The target is the UPF0102 protein DEP13_01820, from Gammaproteobacteria.

Target sequence: MLKAQLGKLAEREATRYLESQGLRMFVSNFSCKFGEIDLIMTANAQTLVFVEVRSRCEQVYGSALDTVTAGKQAKLKRTAELFLLARPRYQHFNCRFDVVGIQTNSKHPERITWIRNAV

Starting nanobody, numbered sequentially along the chain: EVQLVESGGGLVQPGGSLRLSCAASGFALSRSATSWVRQAPGKGLEWVSYITPFLGYTNYADSVKGRFTISRDNSKNTLYLQMNSLRAEDTASYYCARGGPNIELLQVWGQGTLVTVSS

The predicted pose of the binder on its target:
């Protein structure tokens, strides 16, 4: 399976998981010249959740969750700021960044890891 | 409980300076846009300034640009408005609120602090 296909499957699975936890999909794969955000979801009427999805094959060394680098964090924040500036209706929302890690070739319960407020 | 409390208002002569504070509790100022709004006696609300959640970009109403500075201290969860070169027309009750420049969408209003600019 191509690496791009594995990433897309991980995003779909993260979406389903987060929806099962009460979040609602708002925008997927938002991008601008500064970066991209995999998923943008709402947790309730007043919370925006910007989600970075990380995936790894079980046969690859280490877990699916690596620390998001300082460079990636800066890109995520800049991209999220642009998203908010363009959408005045959401500027009063509380905002957070979450990370979801997925081991795409595993069936173990621990294959999905959700870290709230990761950034 | 989510709360904003303004302080620092008072009587000042034209050309003088004041610094207003807005202490937040129950939510983090770094996670939402926050605004200053004022209401002159007998007048409607006027948006003054806001600061963005992630990168701290600032914007100002034309009437105060170059004279007022919004800032935020995340460690104290406090918003500030430094007001310089004050004029009689700046006399107003000053409020902080959660949200951007769209007054209709602002939430979590404080009680206000009165600034009087008079000789």
């Amino acid at each position: 399976m191509l690496k791009a296909q594995l990433g897309k499957l991980a995003e779909r699975e993260a979406t389903r998981y987060l929806e099962s936890q009460g979040l609602r999909m708002f925008v997927s794969n938002f991008s601008c010249k500064f970066g991209e955000i995999d998923l943008i979801m709402t947790a309730n009427a007043q919370t925006l959740v910007f989600v970075e999805v990380r995936s790894r094959c079980e046969q690859v060394y280490g877990s699916a969750l690596d620390t998001v680098t300082a460079g990636k964090q800066a890109k995520l924040k800049r991209t999220a700021e642009l998203f908010l500036l363009a959408r005045p209706r959401y500027q009063h929302f509380n905002c957070r960044f979450d990370v979801v890690g997925i081991q795409t070739n595993s069936k173990h319960p621990e294959r999905i890891t959700w870290i709230r407020n990761a950034v | 409980e989510v709360q904003l409390v303004e302080s620092g208002g008072g009587l000042v002569q034209p050309g003088g300076s004041l610094r207003l504070s807005c202490a937040a509790s129950g939510f983090a100022l770094s996670r939402s846009a926050t605004s200053w709004v004022r209401q002159a006696p007998g007048k409607g609300l006027e948006w003054v300034s806001y600061i963005t959640p992630f990168l701290g970009y600032t914007n100002y109403a034309d009437s105060v640009k170059g004279r007022f500075t919004i800032s935020r201290d995340n460690s104290k969860n406090t918003l500030y408005l430094q007001m310089n070169s004050l004029r009689a027309e700046d006399t107003a009750s000053y409020y902080c609120a959660r949200g951007g420049p769209n007054i209709e969408l602002l939430q979590v209003w404080g009680q206000g602090t009165l600034v009087t600019v008079s000789s």

All structures and binding outcomes here are computed rather than measured.

## Design 1

Mutating the nanobody's Arg98 to Tyr and Gln107 to Asn, both in CDR3, is strongly disfavored by the calculation. In the starting design, Arg98 hydrogen-bonds to the backbone of target His92, and Gln107 rests against the same histidine. The mutant cannot be placed reliably on the target. Both replacements have less reach, which may cost the loop its hold on His92.

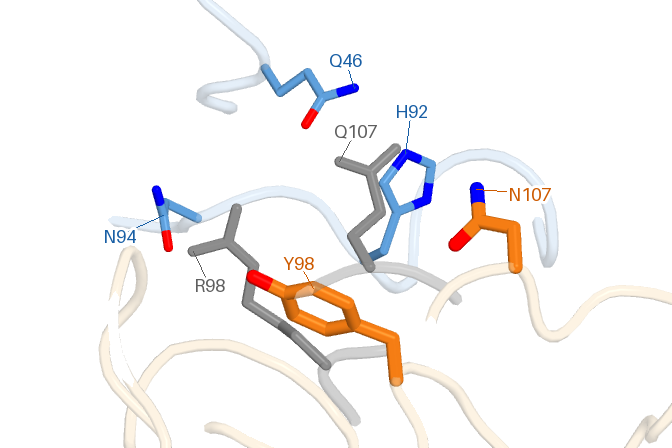
Arg98 to Tyr and Gln107 to Asn near target Gln46, His92 and Asn94, with old side chains gray, new ones orange and target residues blue. Only one of the repeated predictions is pictured each time, with dashes for its possible hydrogen bonds; some don't hold up in repeat predictions, and the text doesn't count them.

## Design 2

With Ala33 to His in CDR1 and Pro53 to Lys in CDR2, computed binding drops sharply. Ala33 makes a backbone-to-backbone hydrogen bond with target Gln91, while Pro53 lies against target Leu84. No dependable binding mode emerges, perhaps because a larger polar side chain is hard to accommodate at one or both sites.

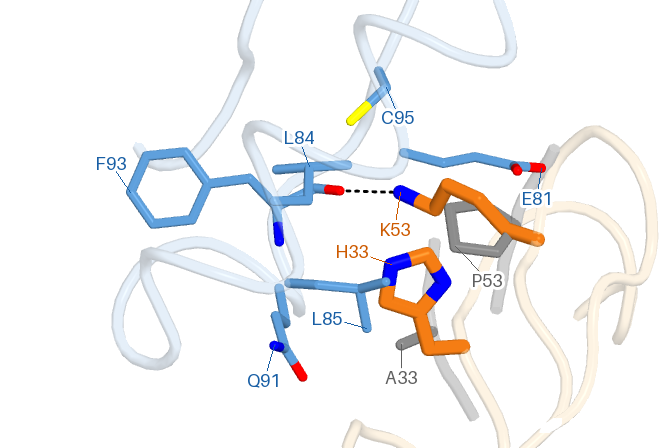
Ala33 to His and Pro53 to Lys, with target Glu81, Leu84 and Gln91.

## Design 3

Thr52 to Tyr in CDR2, together with Gln107 to Asn, ranks far lower than the start. Thr52 sits against target Glu81 and hydrogen-bonds to it, and tyrosine would put its hydroxyl much farther out. The complex is too uncertain to check this, and Asn107, replacing a contact with target His92, could also be responsible.

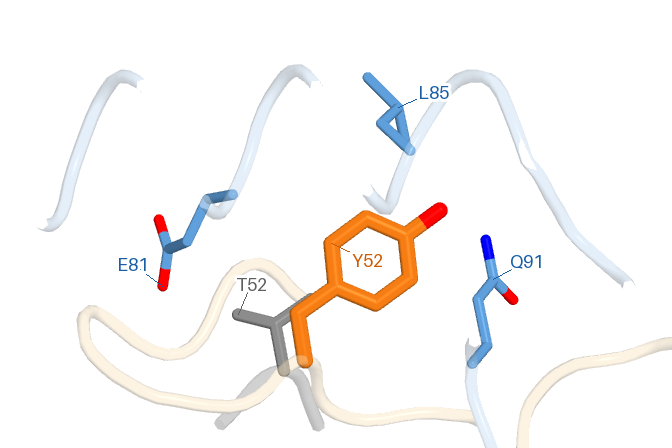
Thr52 to Tyr, with target Glu81, Leu85 and Gln91.

## Design 4

Phe27 to Ile in CDR1 and Phe54 to Tyr in CDR2 come out far behind in the prediction. Phe27 has no persistent target contact, but Phe54 nestles among target Phe50, Lys77, Ala80, Glu81, Leu84, Cys95 and Phe97. The mutant finds no convincing position. Burying a hydroxyl in this largely nonpolar pocket is plausibly costly, though Ile27 might also disturb CDR1.

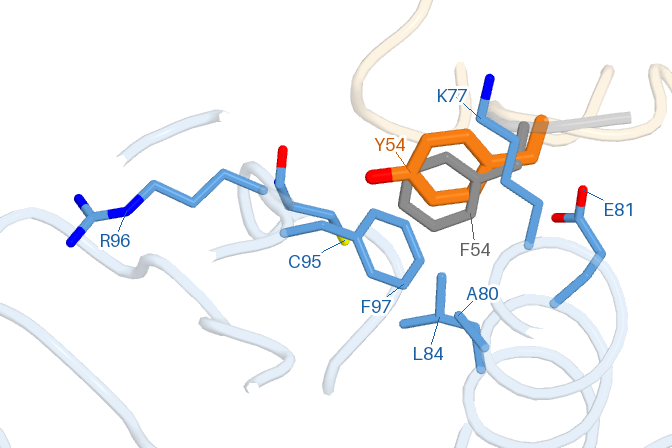
Phe54 to Tyr among target Lys77, Ala80, Glu81, Leu84, Cys95 and Phe97.

## Design 5

The modelled interface improves with Thr34 to Ser in CDR1 and Leu105 to Tyr in CDR3, and this becomes the working design. Neither residue at position 34 engages the target consistently. Leu105 meets only target Arg89, whereas Tyr105 covers Pro88 as well, hydrogen-bonds to Arg89 and makes a backbone hydrogen bond to target His92. Elsewhere, binder Leu55 gains target Lys77 and binder Arg98 settles against His92, while Phe54 loses target Leu84. A broad ring with a polar tip suits a proline and arginine surface, making Tyr105 the likelier contributor, although it is not tested alone.

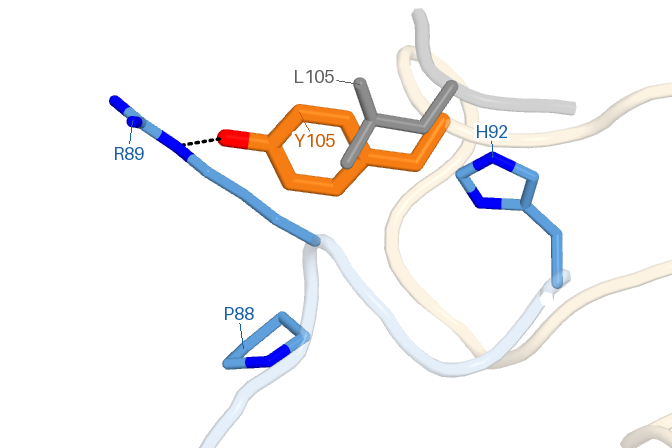
Leu105 to Tyr, with target Pro88, Arg89 and His92.

## Design 6

Ala33 to Asn and Leu55 to Asp send computed binding far below that of the working design. Ala33 adjoins target Gln91, and Leu55, in CDR2, lies along target Lys77, Arg78 and Glu81. The mutant has no trustworthy placement. Aspartate might seem suited to the two basic residues, but it gives up nonpolar surface and brings a negative charge near Glu81. Asn33 may contribute too.

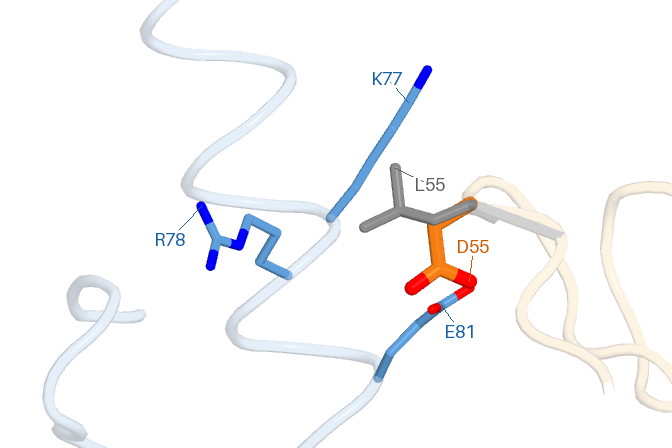
Leu55 to Asp, overlaid on the earlier design's pose, with target Lys77, Arg78 and Glu81.

## Design 7

The calculation heavily disfavors Leu55 to Gly combined with Arg98 to Thr. Gly55 keeps the backbone hydrogen bond to target Glu81 but loses all of leucine's packing. Thr98 only grazes target His92, and the bond to its backbone is gone. Binder Gly56 and Tyr57 pick up contacts with Glu81, and Tyr57 with target Leu85, but Phe54 loses target Ala80 and Cys95. The new contacts apparently cannot make up for trimming these long side chains.

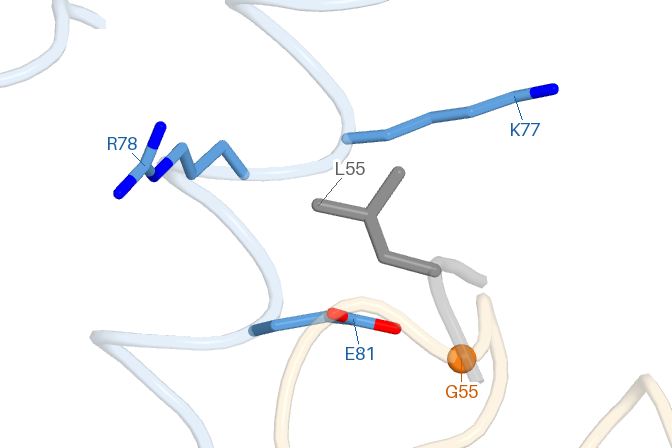
Leu55 to Gly, with target Lys77, Arg78 and Glu81.

## Design 8

Pro101 to Ser and Gln107 to Ser, both in CDR3, rank higher and are carried forward. Position 101 only brushes target Gln91, before and after. Ser107 keeps glutamine's contact with target His92 and adds a hydrogen bond, so a short hydroxyl side chain seems well placed for the histidine. Removing the proline could also help by letting the loop adjust.

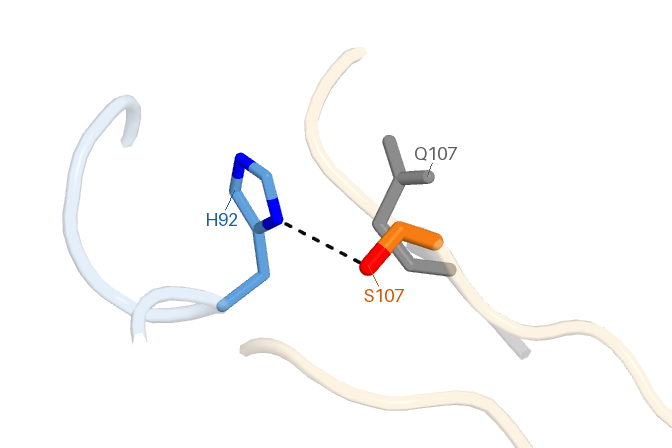
Gln107 to Ser beside target His92.

## Design 9

Computed binding goes up with Pro53 to Val and Tyr57 to Leu in CDR2, and both join the working design. Pro53 is by now only marginally in contact with target Glu81 and Leu84. Valine has the backbone NH that proline lacks, and it forms a backbone hydrogen bond to Glu81. Binder Phe54 also regains Leu84. Position 57 just skims Glu81 with either residue, so the new bond is the more evident explanation, though the mutations are not separated.

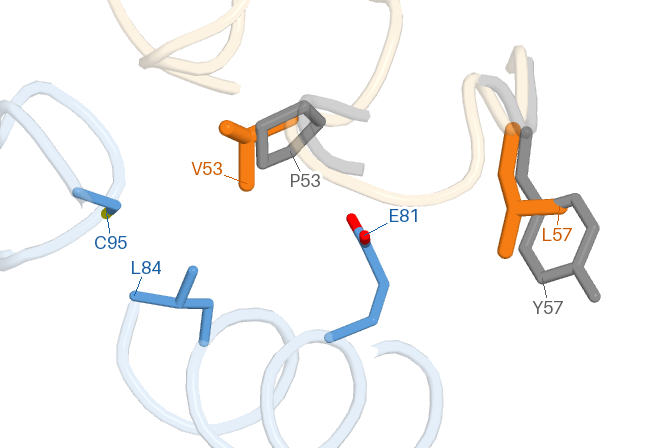
Pro53 to Val and Tyr57 to Leu, with target Glu81, Leu84 and Cys95.

## Design 10

Ala28 to Asp and Ala33 to Leu in CDR1 leave the ranking about level, so the working design stays. Position 28 makes no lasting target contact either way. Leu33 preserves alanine's backbone bond and packing with target Gln91, so there is room here for a larger nonpolar residue. Binder Tyr50 now meets target Leu85, and Val53 meets target Leu84, without evident benefit.

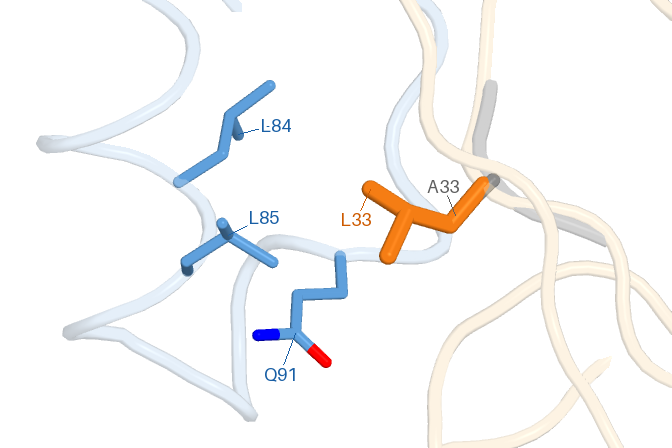
Ala33 to Leu, with target Leu84, Leu85 and Gln91.

## Design 11

The modelled interface deteriorates badly with Leu55 to Pro and Tyr105 to Val, and no reliable complex is predicted. Proline cannot donate the backbone hydrogen bond that Leu55 makes to target Glu81, and it has less reach toward target Lys77 and Arg78. Valine is probably too short to cover target Pro88 and Arg89 as Tyr105 does. Either loss could account for the drop.

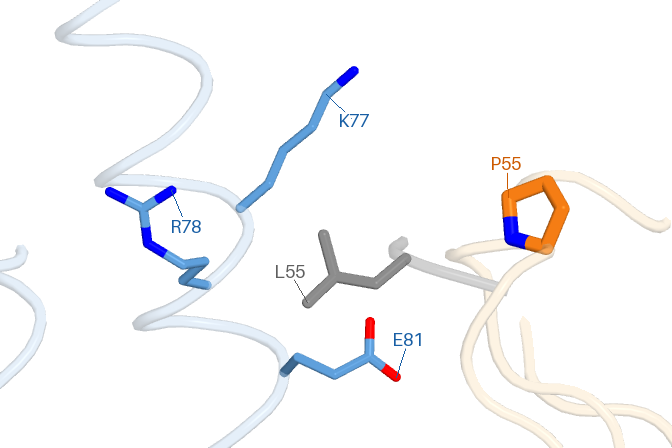
Leu55 to Pro, superimposed on the earlier design's pose, with target Lys77, Arg78 and Glu81.

## Design 12

Ala33 to Leu, paired with Asn102 to Glu in CDR3, makes little difference to computed binding, and neither is kept. Leu33 retains target Gln91 and also reaches Leu84, while Glu102 rests on target Pro88, which asparagine only grazes. Binder Tyr50 and Val53 again meet the target's Leu85 and Leu84. The added contacts do not explain why the outcome is flat.

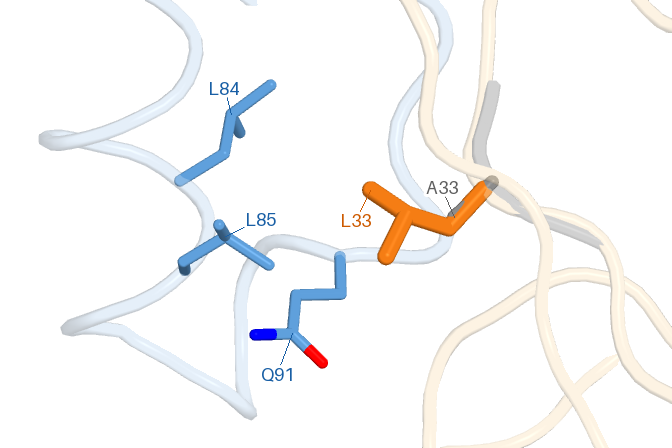
Ala33 to Leu near target Leu84, Leu85 and Gln91.

## Design 13

Gly56 to Val in CDR2, with Asn102 to Glu, comes out roughly even with the working design, which is retained. Gly56 has no regular target contact, and valine only just reaches target Glu81. Glu102 again lies against target Pro88, which offers its charge no partner. Both positions appear peripheral.

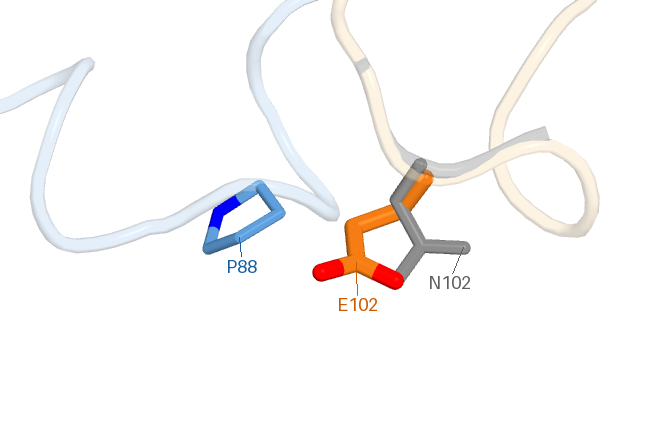
Asn102 to Glu beside target Pro88.

## Design 14

Combining Ala33 to Leu with Gly56 to Val leaves the prediction essentially unchanged, and the pair is not adopted. Leu33 holds target Gln91 as alanine does, Val56 brushes target Glu81, and binder Val53 gains target Leu84. The recurring tolerance of Leu33 suggests that the shared backbone bond matters more here than extra nonpolar bulk.

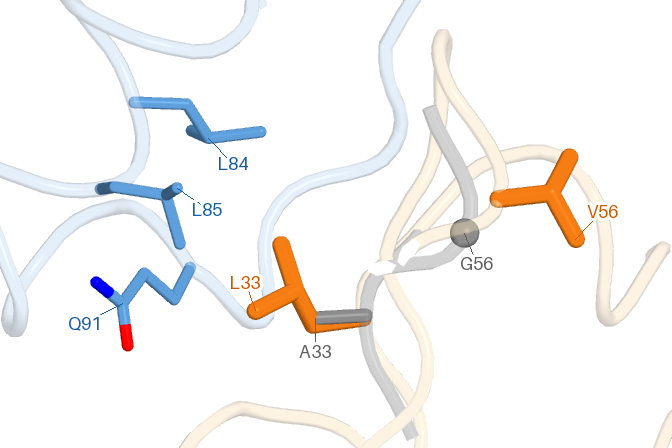
Ala33 to Leu and Gly56 to Val, with target Leu84, Leu85 and Gln91.

## Design 15

Val53 to Lys and Ser107 to Leu rank far below the working design. Lys53 touches target Cys95, but valine's backbone bond to target Glu81 is lost. Leu107 still lies against target His92, yet its side chain cannot hydrogen-bond as serine's does. Binder Ser32 and Tyr105 gain contacts with His92, apparently too little to offset the lost bonds.

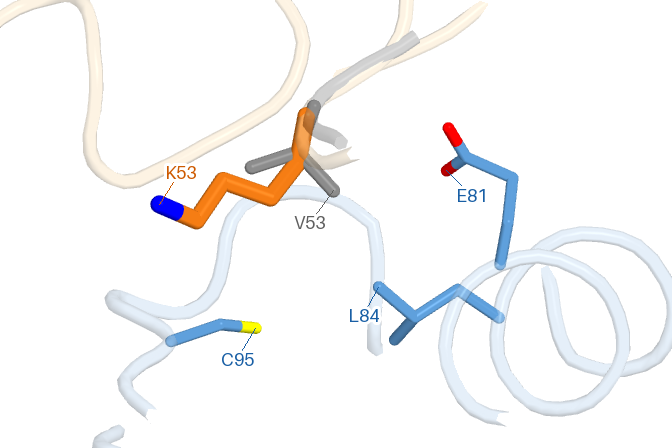
Val53 to Lys, with target Glu81, Leu84 and Cys95.

## Design 16

Phe54 to Val with Tyr105 to Phe is strongly disfavored in the prediction, and the nanobody's placement becomes uncertain. Valine would leave much of the pocket by target Phe50 and Phe97 empty. Phe105 keeps a ring that could cover target Pro88 and Arg89, losing only the hydroxyl, so position 54 is the stronger suspect.

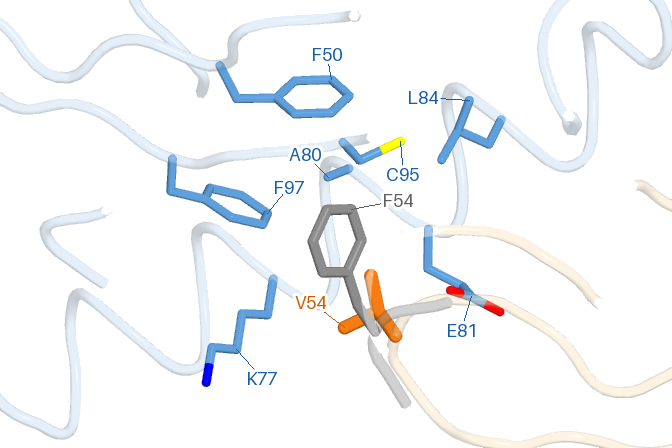
Phe54 to Val among target Phe50, Ala80, Leu84, Cys95 and Phe97.

## What the target wants

Design 9 is the best overall, ranking far above the start with a confidently predicted interface. It carries Thr34 to Ser, Pro53 to Val, Tyr57 to Leu, Pro101 to Ser, Gln107 to Ser and Leu105 to Tyr.

Final sequence: EVQLVESGGGLVQPGGSLRLSCAASGFALSRSASSWVRQAPGKGLEWVSYITVFLGLTNYADSVKGRFTISRDNSKNTLYLQMNSLRAEDTASYYCARGGSNIEYLSVWGQGTLVTVSS

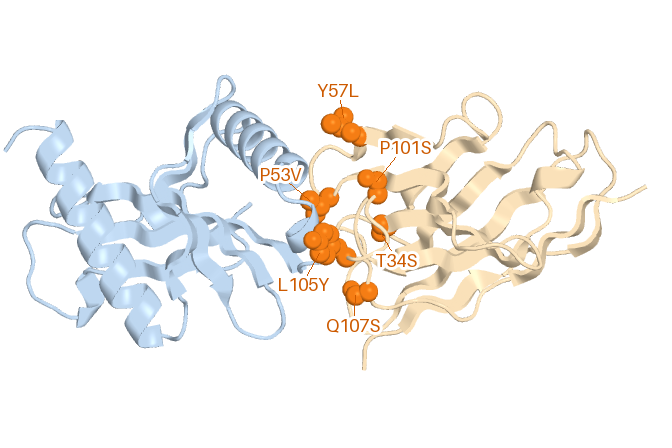
The whole final complex, with the target pale blue, the binder pale orange and side chains that differ from the start as orange spheres.

The predictions favor a CDR2 that fills the target's nonpolar pocket and surrounds Glu81 with hydrogen bonds. That means phenylalanine at 54, a small hydroxyl residue such as threonine at 52, valine with its free backbone NH at 53, and leucine at 55 along target Lys77 and Arg78. In CDR1, the backbones of Arg31 and Ala33 pair with target Cys95 and Gln91, and alanine or leucine serves at 33.

In CDR3, they favor a long donor, Arg98, and a short one, Ser107, at target His92. They also favor Tyr105 over target Pro88 and Arg89, where its packing persists although its earlier hydrogen bonds do not.

Since mutations come in pairs, individual blame remains an inference. Still, the predictions argue against resizing Phe54, enlarging Thr52, shortening Leu55, Arg98 or Tyr105, or placing lysine at 53, histidine or asparagine at 33, or asparagine or leucine at 107. The substitutions tried at 28, 56 and 102 make little computed difference.